The binder covered a patch of helix and loop on a bacterial plasmid maintenance antidote protein of the XRE family. Leucines, phenylalanines and alanines made much of this surface hydrophobic, with a serine, an asparagine and an arginine alongside them.

Target sequence: MTDKLPPIHPGEILREDFMLPLGLSSNALARAIGVTPARINEIVREKRGITAETALRLARFFGTEVDLWRNLQ

Starting minibinder, 76 residues: SRFSPAEQSARIKSIGERIIAEYRRRGGFAGKTPAEIAAIFLDEVRKAGAEDISEDDFEIYFAAFYLELNKQRLLQ

Folding the sequences together gives this model.
């Protein structure tokens, strides 16, 4: 039996690979993509997944593929 | 306000383009931390008379600028 790596929650990617390095708060990101800060906070706390619409807005803002956010869920 | 949101966005984008052009000539931002780059960007925004930019707006504009630096391979 082989060990499985734990799945990476998209909130971890958003927090660790984008927001923290850029100094981008939940409030600022929420404003930039047109969602509430509460939604961003829930995503980065890994309490909420990312809807297709939010994934599209994140991809547009960060210049990533949409599937980055969708495929990690 | 002196500038509409669209005018402010265009001015900040133009500032970013000037900084990129200058630092490309210098070989990029080698050895500078994100905080040092943010200070350069803020200083240029202030020189352009955009002193009343909100903290949230600064974070958004700087994030966009930093992402562009990475895309153009200027962060080495």

Every structure and binding effect described here was computed, and none was measured.

The starting binder met the target through its third helix. Its Asp56 rested on target Ala28, Asp57 formed a salt bridge with target Arg31, and Glu59 hydrogen-bonded to target Ser25. Further along, binder Ile60, Ala63, Tyr66 and Leu67 lay over the hydrophobic area.

The first candidate changed alanine 38 to glutamine, and predicted binding was stronger. In the binder's second helix, alanine had made no lasting contact with the target, while the longer glutamine just reached target Leu22. So faint a contact did not fully explain the gain. This design became the running best.

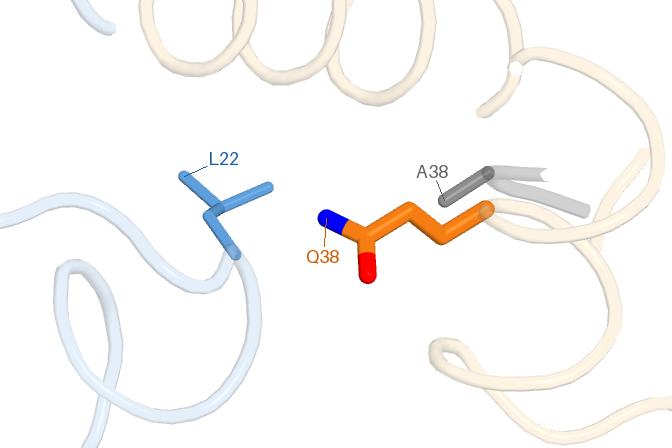
Alanine 38 to glutamine near target Leu22, with the old side chain gray, the new one orange and target residues blue. Dashes in these pictures mark polar contacts in a single prediction; the text follows the consensus of the predictions, so the two can differ.

Changing alanine 63 to tyrosine was predicted to weaken binding greatly. The alanine's methyl group had sat against target Leu22, Leu24 and Phe61, and with tyrosine no reliable complex emerged. An aromatic ring probably could not fit where the helix lay so close to the target.

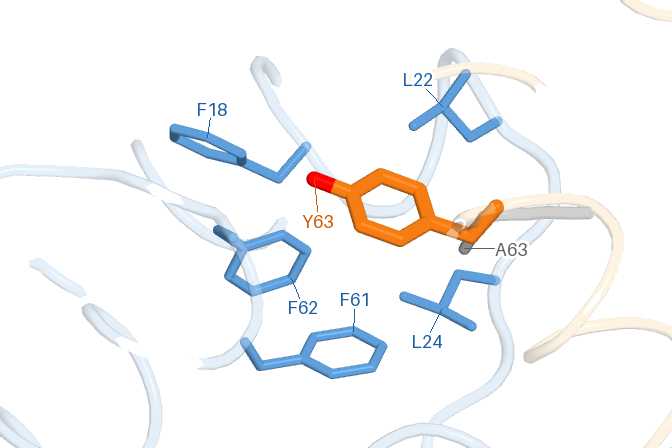
Alanine 63 to tyrosine, with target Phe18, Leu22, Leu24, Phe61 and Phe62.

With isoleucine 60 to leucine, predicted binding was far weaker. Isoleucine had nestled against target Ala28, Arg31 and Ala32, whereas the leucine variant could not be placed with confidence. The two side chains share size and hydrophobicity but branch at different carbons, which suggested that shape mattered here.

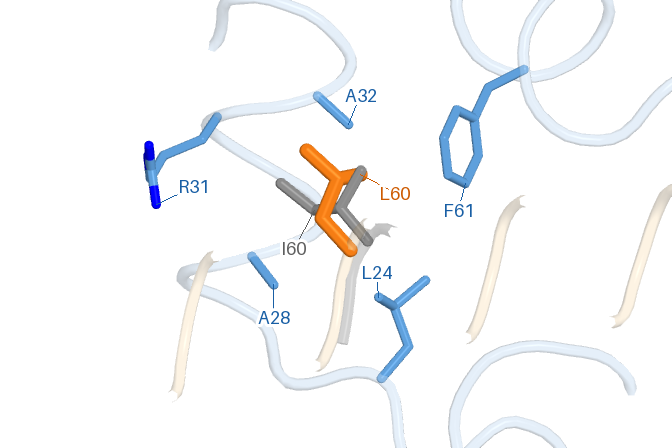
Isoleucine 60 to leucine, with target Leu24, Ala28, Arg31, Ala32 and Phe61.

Isoleucine 60 to asparagine was predicted to be very harmful, and it too left the binding mode uncertain. A short polar amide was presumably a poor partner for the target's alanines and the hydrocarbon stem of its Arg31.

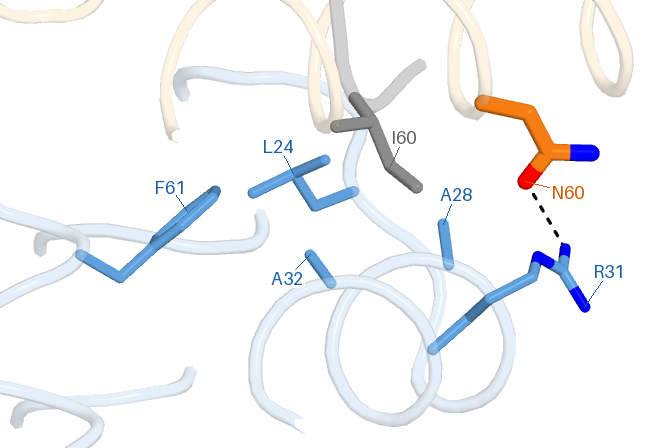
Isoleucine 60 to asparagine, with target Leu24, Ala28, Arg31, Ala32 and Phe61.

Serine 54 to glycine was predicted to be harmless, leaving binding about the same. This loop serine had only brushed target Arg31, and glycine made no steady contact, so little seemed to depend on that touch. The running best kept serine.

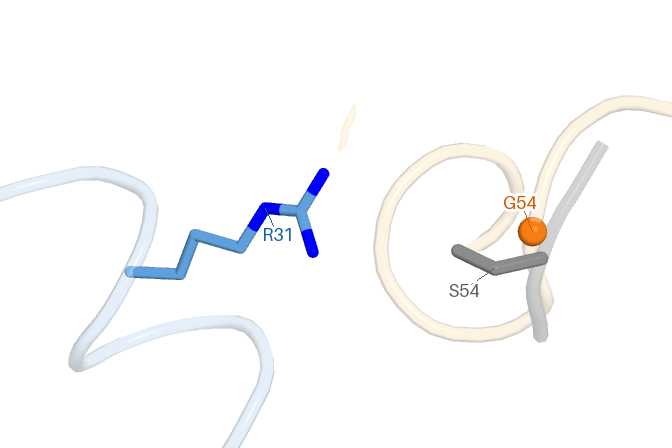
Serine 54 to glycine beside target Arg31.

The next candidate paired glutamine 38 to glutamate with isoleucine 60 to lysine, and predicted binding was much weaker. No dependable arrangement of the chains remained. Lysine would have brought positive charge to a hydrophobic spot beside target Arg31, a plausible cause, although the new charge near target Leu22 was not tested separately.

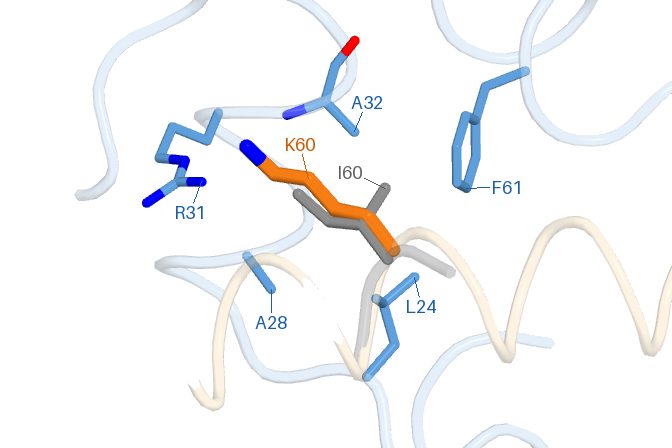
Isoleucine 60 to lysine, laid onto the earlier design's pose, with target Leu24, Ala28, Arg31, Ala32 and Phe61.

Together, isoleucine 60 to phenylalanine and alanine 63 to leucine were predicted to weaken binding severely. The original residues had lain against the target on neighboring helical turns, and their replacements gave no trustworthy pose. Both were hydrophobic but larger, so either could have crowded the interface.

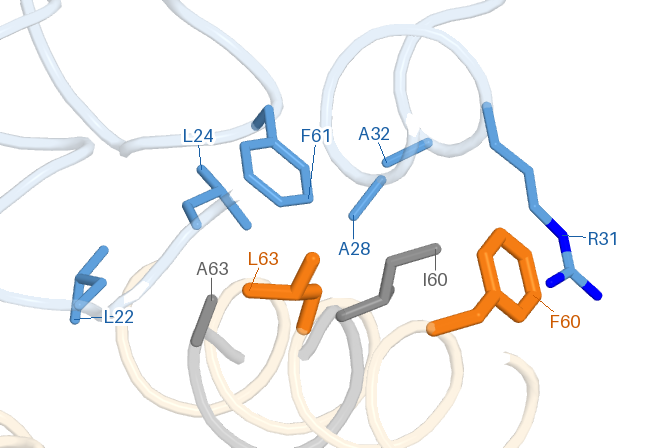
Isoleucine 60 to phenylalanine and alanine 63 to leucine, with target Leu22, Leu24, Ala28, Arg31, Ala32 and Phe61.

For glutamine 38 to arginine with alanine 63 to glycine, predicted binding was far weaker, and the binder's position became uncertain. Glycine removed the methyl group that had met target Leu22, Leu24 and Phe61, and it also tends to destabilize helices. Arginine, a charged residue near target Leu22, may have shared the blame.

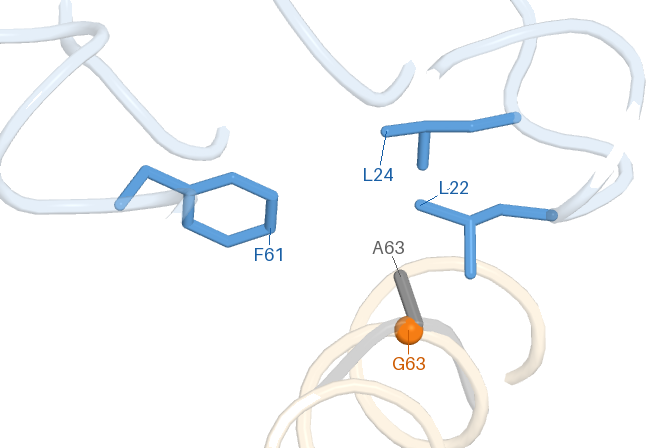
Alanine 63 to glycine, laid onto the earlier design's pose, with target Leu22, Leu24 and Phe61.

Glutamate 59 to leucine with isoleucine 60 to methionine was predicted to weaken binding. Leucine could not reproduce the hydrogen bonds to target Ser25 and merely grazed Gly23, Leu24, Ser25 and Ala28. Methionine kept contact with target Arg31 and Ala32 but lost Ala28, its flexibility perhaps helping the complex hold together. Binder Asp56 picked up a hydrogen bond to target Ser25, apparently too little to compensate.

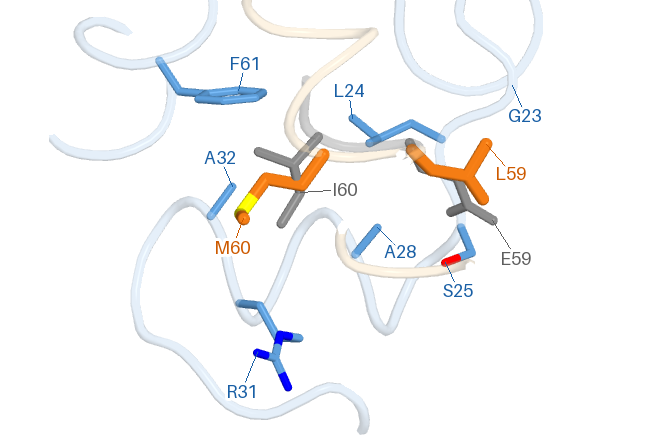
Glutamate 59 to leucine and isoleucine 60 to methionine, with target Gly23, Leu24, Ser25, Ala28, Arg31, Ala32 and Phe61.

Aspartate 57 to lysine, combined with isoleucine 60 to valine, was predicted to be highly harmful. The modelled complex was unreliable. Lysine set a positive charge where aspartate had paired with target Arg31, and valine offered one carbon less to the neighboring hydrophobic surface. Either could have accounted for the loss.

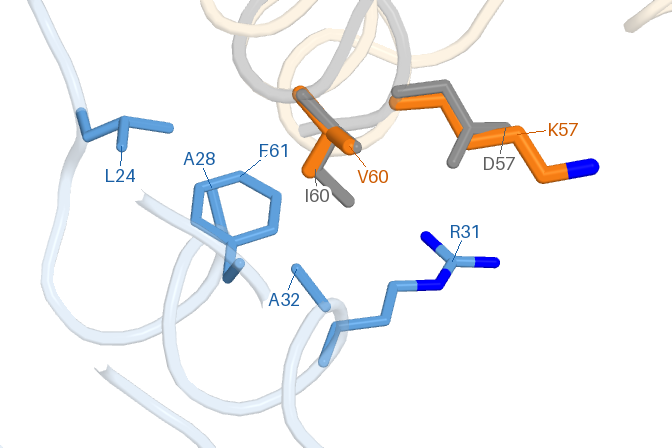
Aspartate 57 to lysine and isoleucine 60 to valine, with target Leu24, Ala28, Arg31, Ala32 and Phe61.

When glutamine 38 to isoleucine accompanied alanine 63 to phenylalanine, predicted binding was much weaker. The binder again lacked a well-defined placement. The resemblance to the tyrosine result suggested too little room for a ring against target Leu22, Leu24 and Phe61, though isoleucine's part was unknown.

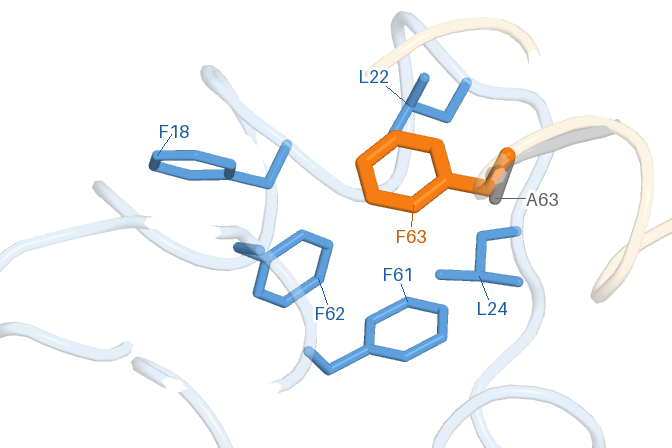
Alanine 63 to phenylalanine, laid onto the earlier design's pose, with target Phe18, Leu22, Leu24, Phe61 and Phe62.

Aspartate 57 to asparagine plus glutamate 59 to serine was predicted to weaken binding sharply, with no convincing complex. Asparagine lacked the charge for a salt bridge with target Arg31, and serine was probably too short to reach target Ser25. Staying polar was not enough for this pair.

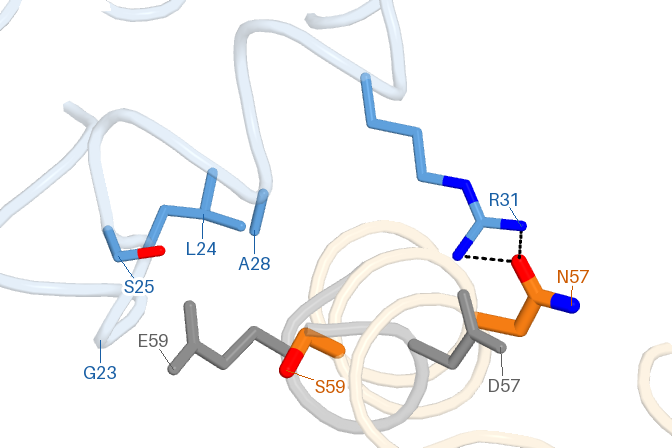
Aspartate 57 to asparagine and glutamate 59 to serine, with target Gly23, Leu24, Ser25, Ala28 and Arg31.

On its own, glutamine 38 to valine was predicted to be harmful. The light touch on target Leu22 disappeared, and binder Ala63 lost its contact with target Phe61. Like the original alanine, valine may have been too short, and the distant change hinted that this position influenced how the third helix sat.

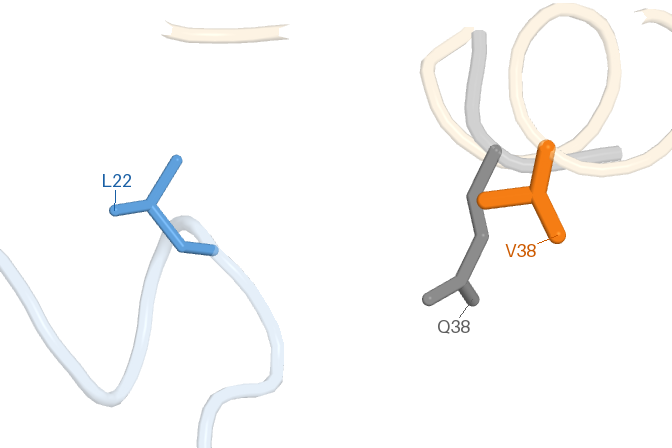
Glutamine 38 to valine near target Leu22.

Glutamate 59 to glutamine together with alanine 64 to glutamine was predicted to strengthen binding. Gln59 preserved the hydrogen bonds to the side chain and backbone of target Ser25, as well as the contact with Ala28, so these did not require a negative charge. Gln64 reached target Phe61, with which alanine had made no steady contact. That added packing may have helped, but neither substitution was tested alone. Both entered the running best.

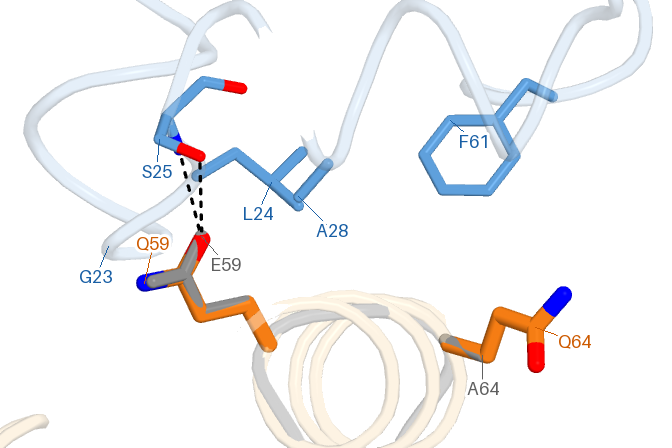
Glutamate 59 to glutamine and alanine 64 to glutamine, with target Gly23, Leu24, Ser25, Ala28 and Phe61.

With aspartate 56 to asparagine and aspartate 57 to tyrosine, predicted binding was far weaker. Asn56 still lay against target Asn27 and Ala28, while Tyr57 leaned on target Arg31 in place of the salt bridge. Removing both negative charges near this arginine likely cost more than the ring returned.

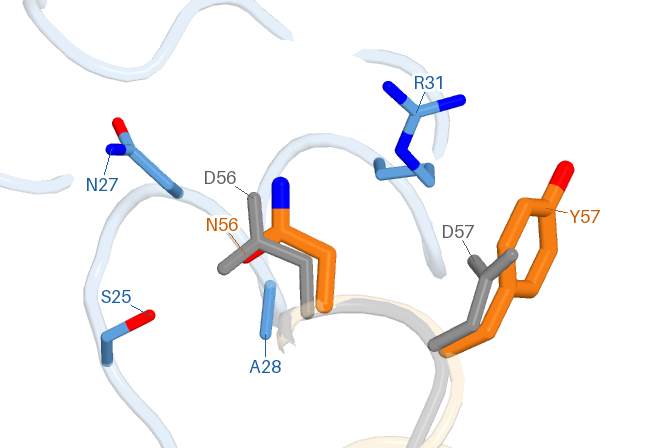
Aspartate 56 to asparagine and aspartate 57 to tyrosine, with target Ser25, Asn27, Ala28 and Arg31.

Aspartate 57 to phenylalanine and binder phenylalanine 62 to tryptophan were jointly predicted to weaken binding. Once more a ring on target Arg31 replaced the salt bridge. Trp62 hydrogen-bonded to the backbone of target Leu22, a residue the phenylalanine had only skimmed, but binder Ala63 lost contact with target Phe61. The new bond seemed insufficient to offset these losses.

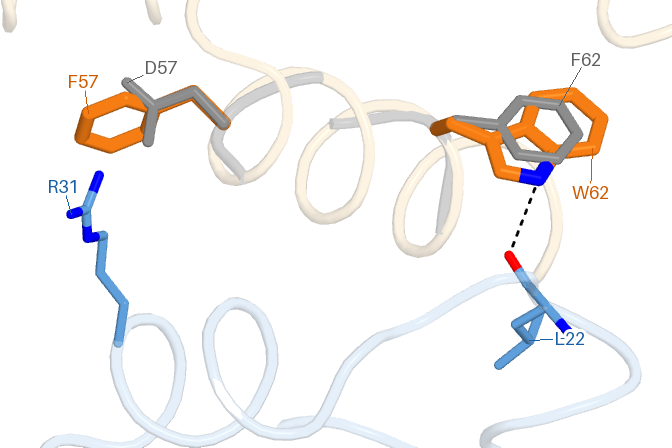
Aspartate 57 to phenylalanine and phenylalanine 62 to tryptophan, with target Leu22 and Arg31.

Predicted binding was stronger with serine 54 to aspartate and leucine 67 to valine. Where serine had brushed target Arg31, Asp54 formed a salt bridge, and binder Asp56 gained one with the same arginine. The smaller Val67 stayed on target Phe62 but gave up Leu22, which binder Ala63 also stopped touching. Better charge pairing was the likelier source of the gain, though valine's contribution was not isolated. Both substitutions joined the running best.

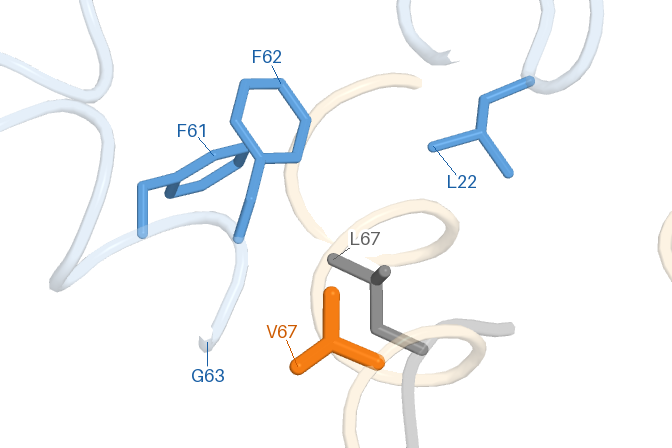
Leucine 67 to valine, with target Leu22, Phe61, Phe62 and Gly63.

The candidate carrying aspartate 56 to tryptophan and glutamine 59 to serine was predicted to weaken binding drastically. It yielded no credible pose. Tryptophan replaced a salt-bridge partner of target Arg31 with a bulky ring beside Asn27 and Ala28, while serine probably fell short of target Ser25. Their separate effects were unresolved.

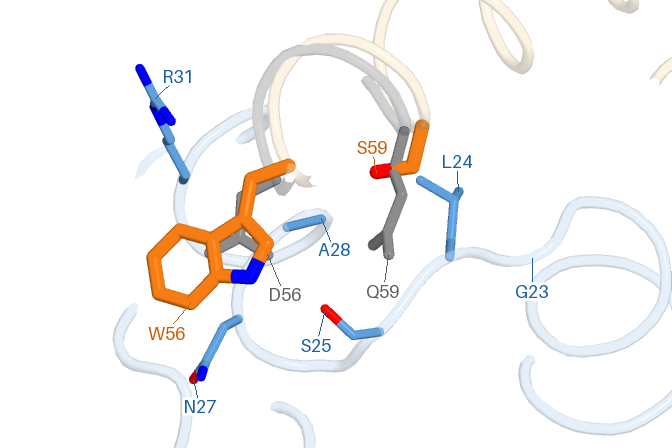
Aspartate 56 to tryptophan and glutamine 59 to serine, with target Gly23, Leu24, Ser25, Asn27, Ala28 and Arg31.

The best design overall carried Gln38, Asp54, Gln59, Gln64 and Val67. Its interface was modelled with confidence, and its predicted binding was far stronger than that of the starting design.

Final sequence: SRFSPAEQSARIKSIGERIIAEYRRRGGFAGKTPAEIQAIFLDEVRKAGAEDIDEDDFQIYFAQFYVELNKQRLLQ

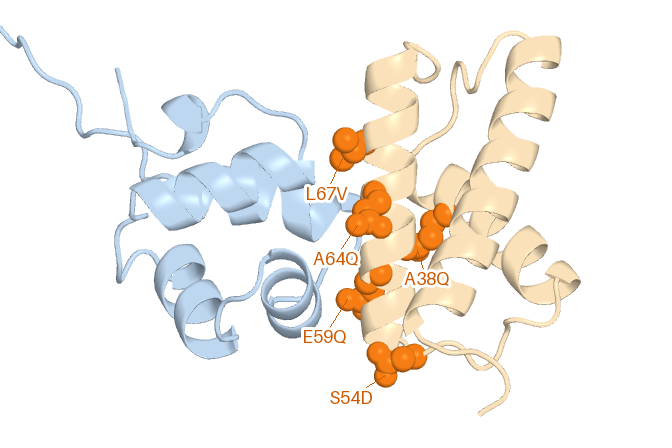
The final complex, with the target pale blue, the binder pale orange and side chains that differ from the start as orange spheres.

Against this target, the predictions favored a closely fitted hydrophobic helix face with polar anchors at one end. In the center they favored binder Ile60, against target Ala28, Arg31, Ala32 and Phe61, and the small Ala63, against target Leu24 and Phe61. Every candidate that altered either had weaker predicted binding, even the one with leucine at 60. Around that center, binder Phe62 and Tyr66 covered target Leu22, Gln64 met target Phe61, and Val67 met target Phe62. Glutamine was the preferred residue among those tried at binder position 38.

For the anchors, the predictions favored aspartates at binder positions 54, 56 and 57 around target Arg31, and a long hydrogen-bonding side chain, glutamine or glutamate, at 59 for target Ser25. They argued against changing the shape or polarity of Ile60 and against bulk at 63. On the less direct evidence of paired substitutions, they also disfavored glycine at 63, short or nonpolar residues at 59, and any loss of negative charge beside target Arg31.